Recognition of a Pseudomonas Ig domain by a nanobody

A leucine sits between a proline and a glutamate in one loop of the target, a bacterial Ig domain-containing protein from Pseudomonas. The site around it consists mostly of proline-rich loops, which offer nonpolar surface and backbone carbonyls to a partner. The binder was a 123-residue nanobody, and both chains are numbered sequentially rather than by an antibody scheme. Every structure and binding outcome described here was computed, not measured.

Target sequence: MTKENEPTQALPPQIQAPAANTTVPSPVTISGLVPLEGATVTVEDSTGKLGVAVAIGHNWSLTVVMTPGAHHISAYVSFPVVSGSTERKFVVK

Starting nanobody: QVQLQESGGGLVQPGGSLRLSCAASGDFSSIKLMGWYRQAPGHQRELVAVKYNDGRAGYTESVKGRFTISRDNARKMVYLQMNSLKPEDTAVYYCNAENYDFWWGDIDTEDYWGQGTQVTVSS

In silico complex, binder last:
């Protein structure tokens, strides 16, 4: 396991909220960190794109109206270079 | 530790060109990406261009086709070639270097910044 030059894919964003497997009200604030200041994060689920957030510093945040029930989202840096994704599961009440 | 020093800013007419340079010193071996940001008065600092050590580059939409970032690892330099400059490009330009490790899956960055170089595009 090496830390430099691996892998070629840009580092994915972290998701900090909602915490995994918790129940939250709608609208849902989805937030976390990016390695590049000012990068753009795209958040998706099985229905498609939920929204796009431009980070302020390393912090990104997106507020989305979501239907009650279980949700499985993915987030990735979409700009300036596409990253791999990070996933999160939670419940909306 | 990494130290960064920008140069190459100045006053230029619309349509003109400038080449910004950023010299790095110190322990450069761990740096995974370098980039350029800019900040105009009354605005948030914005990402302009980034260059990964694997050769990929990214640009904010407003500079695509006009700006080119390049990196010379042997000389520990990063450059921003700015062509077809517009008044909207007027800002202080900052060189940035970041160290992170993809294998850990966490965002654990050391951010290094230069002091900035002024670019003014004005008739």
């Amino acid at each position: 396991m090496t830390k430099e030059n691996e892998p070629t894919q840009a580092l994915p964003p972290q998701i900090q909220a909602p915490a995994a497997n918790t129940t939250v009200p709608s609208p849902v604030t989805i937030s976390g960190l990016v390695p590049l200041e000012g990068a753009t994060v795209t958040v998706e689920d099985s229905t498609g794109k939920l929204g796009v957030a431009v980070a302020i510093g390393h912090n990104w945040s997106l507020t989305v109206v979501m239907t009650p029930g279980a949700h499985h989202i993915s987030a990735y840096v979409s700009f300036p270079v596409v990253s791999g994704s990070t996933e999160r599961k939670f419940v909306v009440k | 530790q990494v130290q960064l020093q920008e140069s190459g800013g100045g006053l230029v007419q619309p349509g003109g060109s400038l080449r910004l340079s950023c010299a790095a010193s110190g322990d450069f071996s761990s740096i995974k990406l370098m980039g350029w940001y800019r900040q105009a008065p009354g605005h948030q600092r914005e990402l302009v261009a980034v260059k990964y050590n694997d050769g990929r580059a990214g640009y904010t939409e407003s500079v695509k086709g006009r700006f080119t970032i390049s990196r010379d690892n042997a000389r520990k330099m990063v450059y921003l070639q700015m062509n077809s400059l517009k008044p909207e490009d007027t800002a202080v330009y900052y060189c940035n270097a970041e160290n992170y490790d993809f294998w850990w899956g966490d965002i654990d960055t050391e951010d290094y910044w230069g002091q900035g170089t002024q670019v003014t595009v004005s008739s």

Each round made substitutions in the parent sequence, the best nanobody up to that point. The starting design had no reliably predicted binding orientation.

The first round combined L33F in CDR1 with Y52K and Y59F in CDR2. The predicted effect on binding was unfavorable. Neither design settled into a dependable pose, so contacts could not explain the difference, and the parent stood.

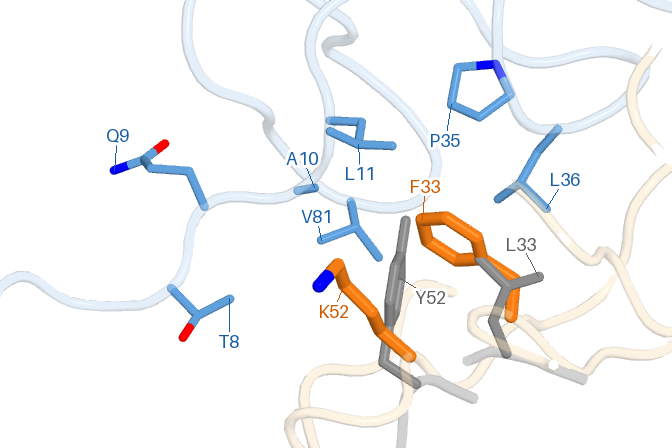
Y52K and L33F near target A10, L36 and V81, with old side chains gray, new ones orange and target residues blue. The close-ups each come from a single predicted structure, whose polar contacts are dashed; a bond that most other predictions lack is treated as absent in the text.

The second round made L33I alone, and predicted affinity improved. A defined pose emerged, with binder I33 resting against target L36. The two side chains are isomers, so the gain probably came from shape, isoleucine branching closer to the backbone. This became the parent sequence.

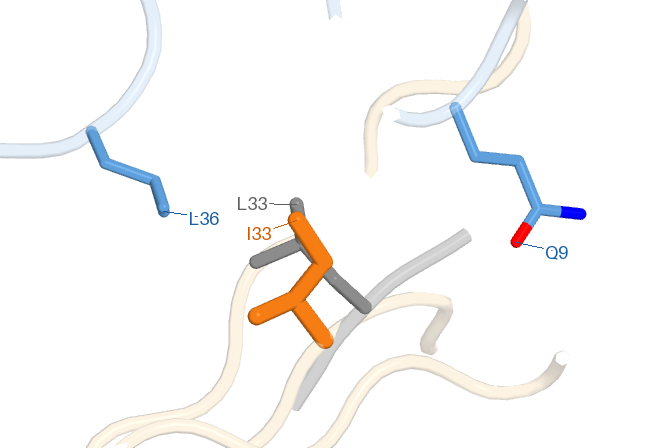
L33I with target Q9 and L36.

Relative to that parent, K32F in CDR1 seemed to leave modelled complex formation unaffected. Neither side chain engaged the target consistently, and binder Y100 lost its packing on target P35. The substitution was not retained.

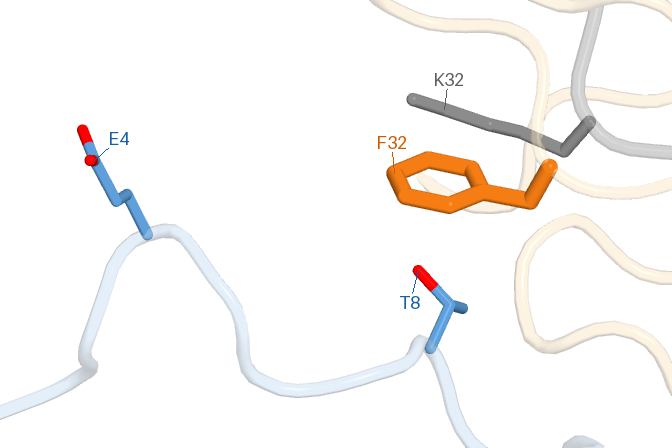
K32F with target E4 and T8.

The fourth round joined N53D in CDR2 to E98V and T109F in CDR3. The predicted effect was strongly favorable, and all three were carried forward. The pose shifted. Where binder T109 had made no lasting contact, F109 lay against target L33, V34, P35 and H58, a largely nonpolar patch suited to an aromatic ring. Binder V98 only grazed target P35 and L36, whereas E98 had pressed against L36, so an awkwardly placed charge may have been relieved. Binder position 53 lost a faint contact with target Q9, and binder R56 gained target A10. The ring was the likeliest contributor, although it was not isolated.

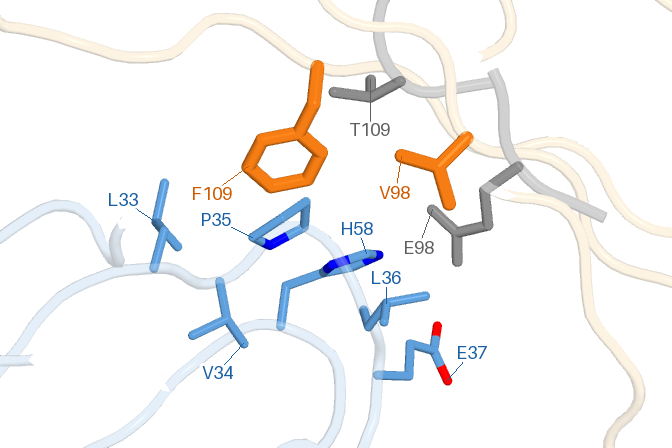
T109F and E98V with target L33, V34, P35, L36 and H58.

With Y52R and G58S in CDR2, predicted affinity was compromised. Binder Y52 had covered target A10 and V81, but arginine kept only V81. Binder S58 formed a hydrogen bond to the backbone of target P80, which glycine had merely brushed. Despite other new contacts, binder V50 left target L36, and binder R56 left target A10 and V81. The gains apparently did not repay the lost packing, and the parent was kept.

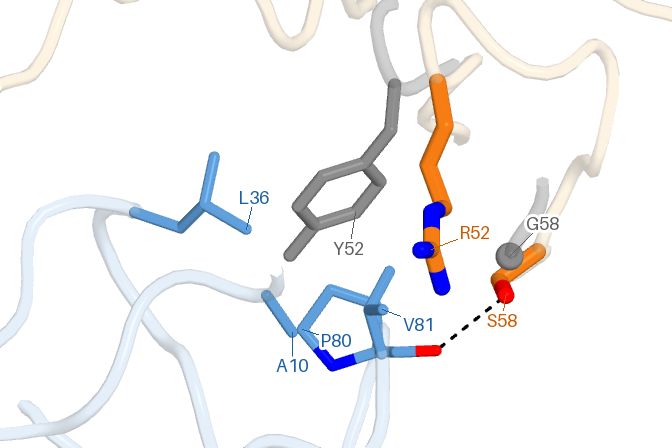
Y52R and G58S with target A10, L36, P80 and V81.

I107Y in CDR3 seemed neither to favor nor to disfavor the modelled complex. Tyrosine preserved the packing of isoleucine on target L11 and Q14 and added a hydrogen bond to the backbone of target P12. That bond brought no evident advantage here, and the parent was unchanged.

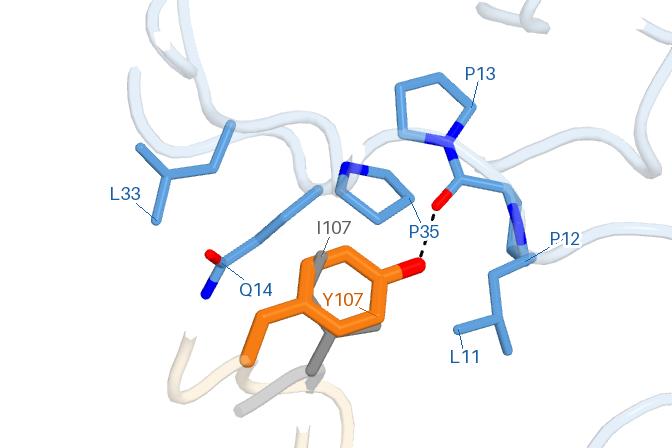
I107Y with target L11, P12 and Q14.

The seventh round paired V98H with Y100W in CDR3, and the computed effect on binding was unfavorable. Binder H98 bonded to the backbone of target P35 and packed on L36, while W100 stayed on target L11 as tyrosine had. The pose moved, however. Binder T60 gained target F79, but binder V50, R56 and I107 lost target L36, A10 and L11, respectively. The larger side chains may have displaced their neighbors, and both were discarded.

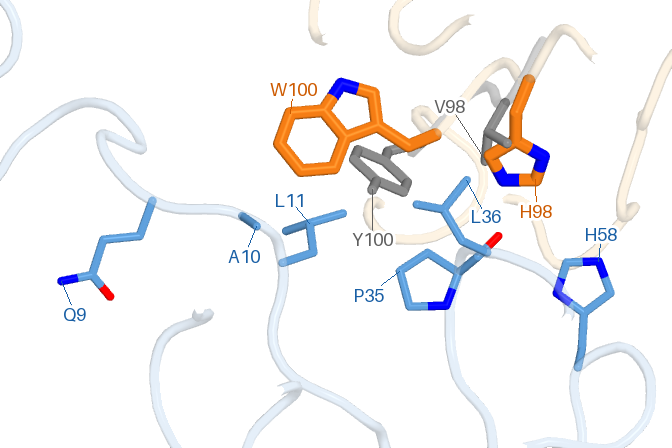
Y100W and V98H with target L11, P35 and L36.

For Y59S in CDR2, expected affinity was unaltered. Both residues had only marginal contact with target F79, suggesting that the ring contributed little. The parent stood.

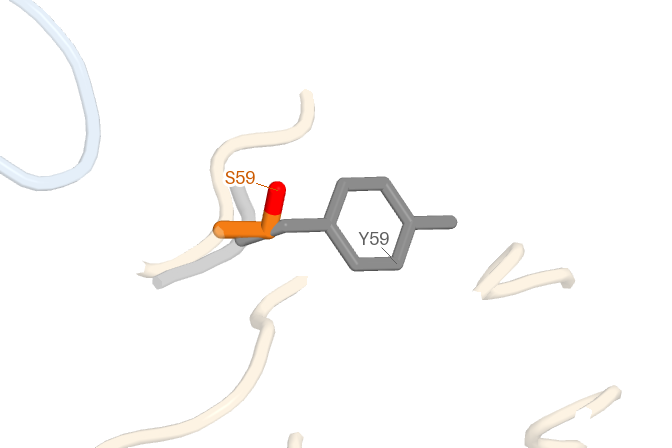
Y59S, with no target residue near enough to be drawn.

D106S and F109Q, both in CDR3, together seemed to disfavor the predicted complex. Binder Q109 held none of the phenylalanine's contacts, and S106 lost the aspartate's slight touch on target Q14. Binder W103 moved onto target V34 and P35, but binder V50, R56 and I107 all lost packing. Uncovering the nonpolar patch was the more plausible cause, and the pair was rejected.

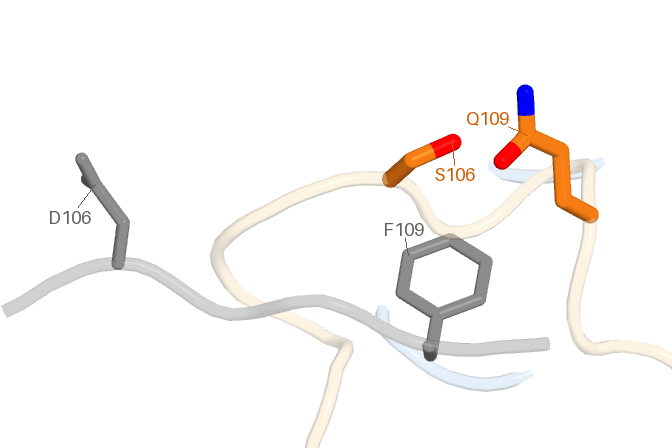
F109Q and D106S, with the old binder laid onto the new pose and no target residue near enough to be drawn.

The tenth round made I33S and D106E, with no net predicted effect on binding. Binder S33 scarcely reached target L36, E106 drifted from target Q14, and binder R56 and I107 lost target A10 and L11. Full packing from binder position 33 thus appeared dispensable in this setting. Neither substitution was kept.

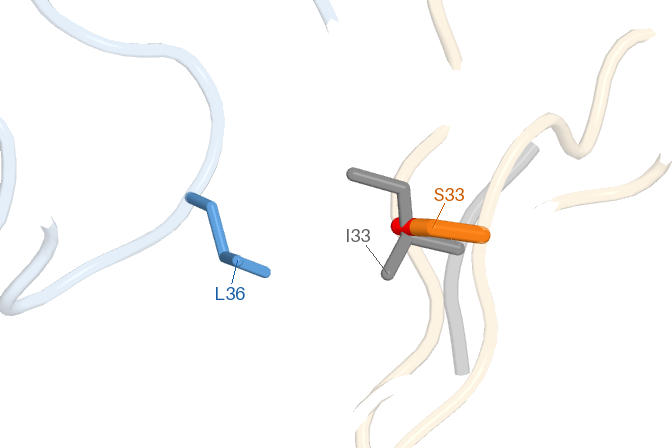
I33S with target L36.

With I107H, computed affinity was likewise unaltered. Histidine lay against target L11 and Q14 as isoleucine did, so this position accepted both aliphatic and ring side chains. The parent remained.

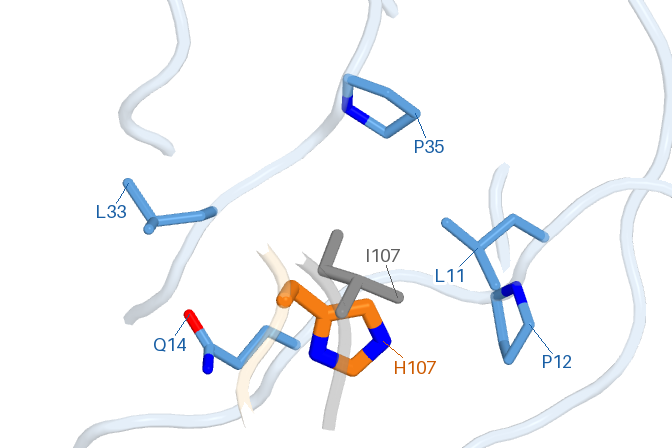
I107H with target L11, P12 and Q14.

Three CDR3 substitutions, Y100K, W103V and D106H, seemed to leave predicted complex formation unaffected and were set aside. None of the new residues held the target, although binder Y100 had packed on target L11 and D106 had skimmed Q14. Binder I107 also left target L11, and binder Y52 and R56 left A10. Binder I33 picked up target L11, but the contacts did not fully explain this tolerance.

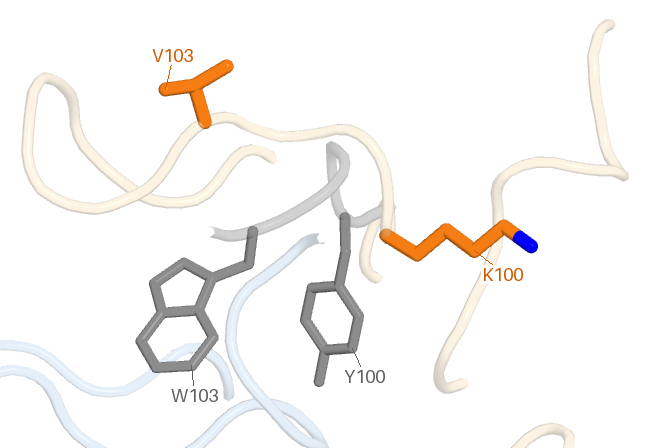
Y100K and W103V, with the old binder laid onto the new pose and no target residue near enough to be drawn.

The thirteenth round combined Y52W and G58F in CDR2 with N96S in CDR3. The predicted effect was strongly unfavorable, and no reliable pose remained. In the parent, which was retained, binder Y52 and G58 both lay by target V81, and N96 grazed target L36. Two enlarged side chains may have crowded the surface around target P80 and V81, though no single substitution could be blamed.

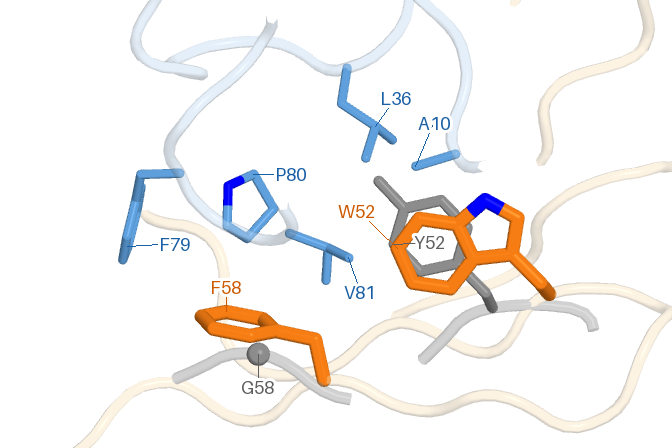
Y52W and G58F with target A10, F79, P80 and V81.

With I33F and Y59F, predicted affinity was compromised. Binder F33 reached target P35 as well as L36, while position 59 stayed at the fringe of target F79. Binder W103 gained target M1, but binder F109 lost target V34. The added ring may have disturbed the seating of F109, and the pair was dropped.

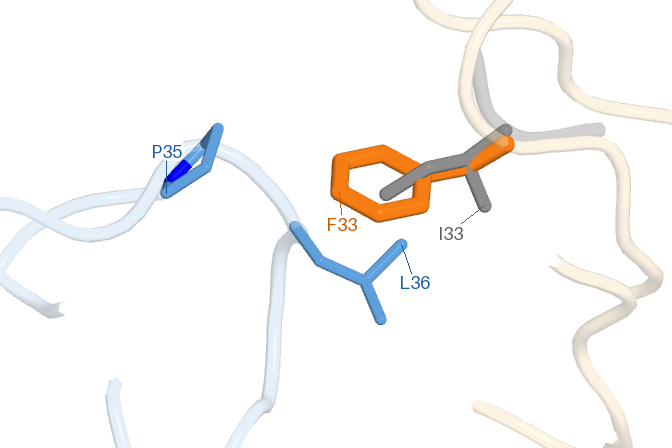
I33F with target P35 and L36.

R56Y in CDR2 and Y100N in CDR3 seemed to disfavor the modelled complex. Binder Y56 kept target V81 and bonded to the backbone of P80 but gave up A10, and N100 let go of target L11. In the shifted pose, binder Y52 and D53 engaged target Q9 and binder Q44 met target I56, while binder V50, Y52 and I107 lost nonpolar contacts. New hydrogen bonds again accompanied a net loss, and the parent stood.

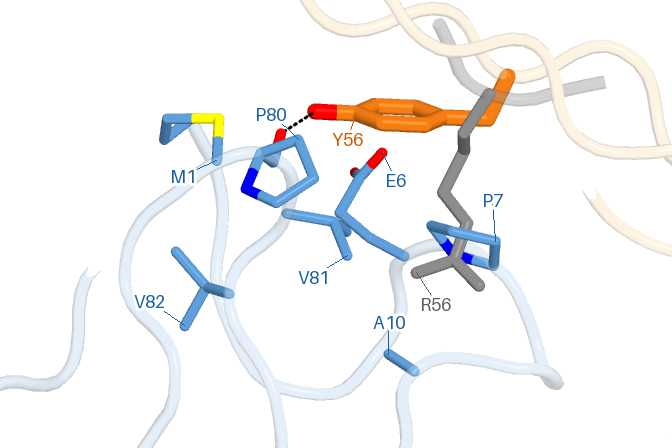
R56Y with target A10, P80 and V81.

The sixteenth round made K32F and I107Y together, and the predicted effect was favorable. Binder F32 only brushed target Q9, and binder R56 lost target A10. Binder Y107, however, extended the old packing on target L11 and Q14 to P35, bonded to the backbone of P12, and used its own backbone to bond to Q14. Each substitution had been neutral alone in the same parent, so the gain appeared to need both, perhaps through a small adjustment of the loops. Both were carried forward.

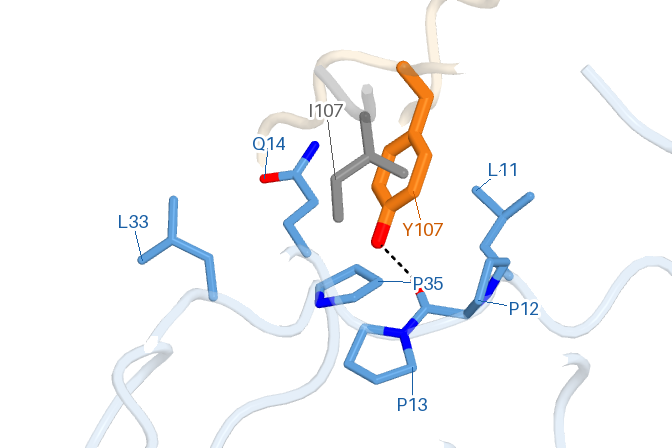
I107Y with target L11, P12, Q14 and P35.

With F32Y and the CDR3 substitution F102L, predicted affinity improved. Binder Y32 packed on target L11 and hydrogen-bonded to its backbone, presumably through the added hydroxyl. Binder position 102 surrendered target L11 and now just reached N5, so the smaller leucine may have made room for the tyrosine. Binder R56 gained target Q9 and A10, while binder Y100 lost target P35. The pair entered the parent sequence, with the credit undivided.

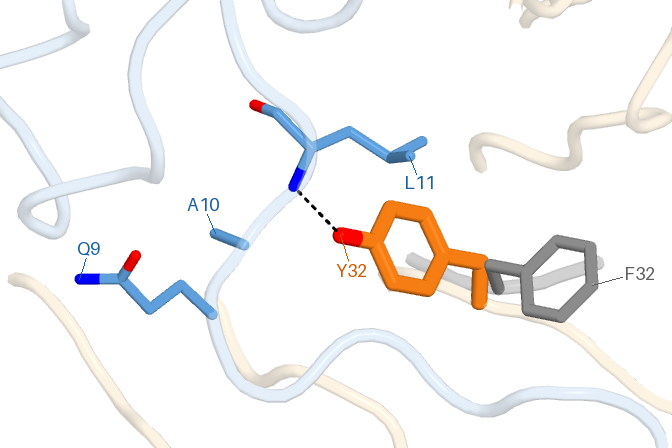
F32Y with target Q9, A10 and L11.

A57F and Y59W in CDR2, together with Y107F, seemed to disfavor the predicted complex. The new CDR2 rings made only glancing contacts, F57 with target P80 and V81 and W59 with target F79. Binder F107 kept the tyrosine's packing and its bond to target Q14 but lost the bond to P12. Binder L47 also left target F79, and binder D106 lost its hydrogen bond to target Q14. Either region could have been responsible, and the parent was kept.

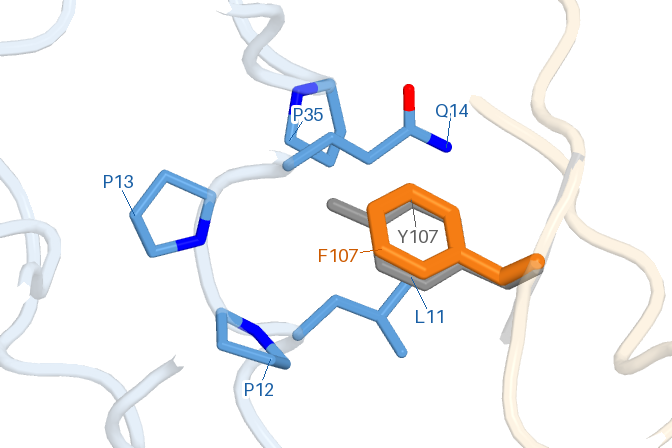
Y107F with target L11, P12, Q14 and P35.

The nineteenth round paired I33L with Y107F, and the predicted effect was strongly unfavorable. Binder L33 still lay against target L36, but F107 lost both the bond to target P12 and the packing on target L11. The hydroxyl may have helped hold the ring in place, although leucine at position 33 had also fared worse than isoleucine earlier. Neither substitution was adopted.

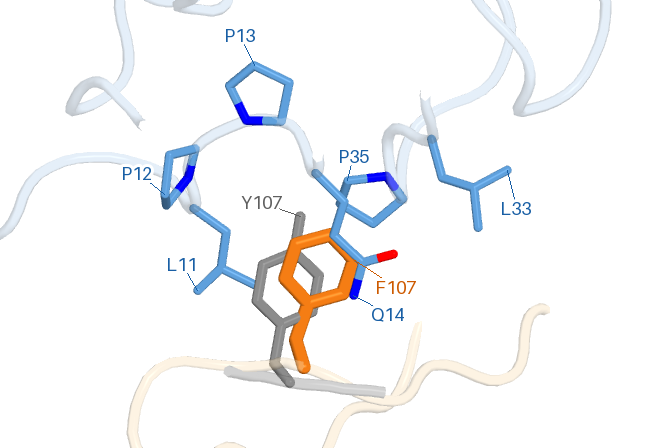
Y107F with target L11, P12, Q14 and P35.

The best design was therefore that of the seventeenth round, carrying K32Y, L33I, N53D, E98V, F102L, I107Y and T109F. It was predicted to bind far better than the start, with a confidently modelled interface.

Final nanobody: QVQLQESGGGLVQPGGSLRLSCAASGDFSSIYIMGWYRQAPGHQRELVAVKYDDGRAGYTESVKGRFTISRDNARKMVYLQMNSLKPEDTAVYYCNAVNYDLWWGDYDFEDYWGQGTQVTVSS

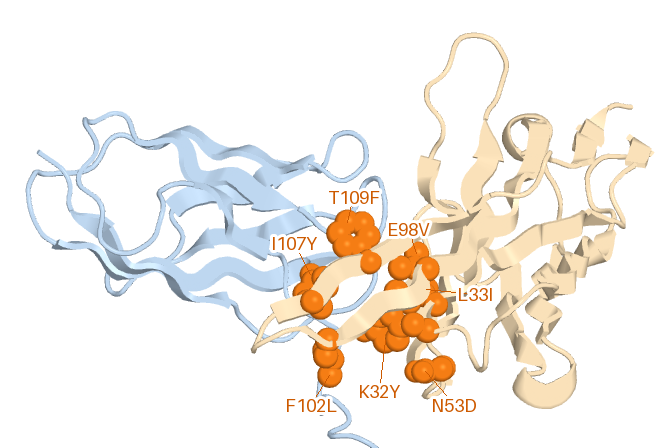
The whole final complex, with the target pale blue, the binder pale orange and side chains that differ from the start as orange spheres.

The predictions favored a binder that covered this target's nonpolar loops with aromatic rings. Phenylalanine suited binder position 109, over target L33, V34, P35 and H58. Tyrosines suited binder positions 32 and 107 in combination, each packing on target L11 while bonding to the backbone of L11 or P12. Isoleucine was preferred to leucine at binder position 33, against target L36, although serine was tolerated in one pairing.

Unchanged residues completed the modelled interface. Binder L47, V50, Y52 and R56 shared the surface formed by target A10, L36, F79, P80 and V81. Framework Y37, R45 and W113 surrounded target E37, with R45 forming a salt bridge. Binder D111 bonded to target H58 but lay near the like charge of target E37. The framework contacts and D111 were never tested by substitution.

On evidence drawn mostly from combined substitutions, the predictions argued against a polar residue at binder position 109, removal of the hydroxyl at 107, and added bulk at 33, 52, 58, 98 or 100. They favored new hydrogen bonds only where the surrounding nonpolar packing largely survived.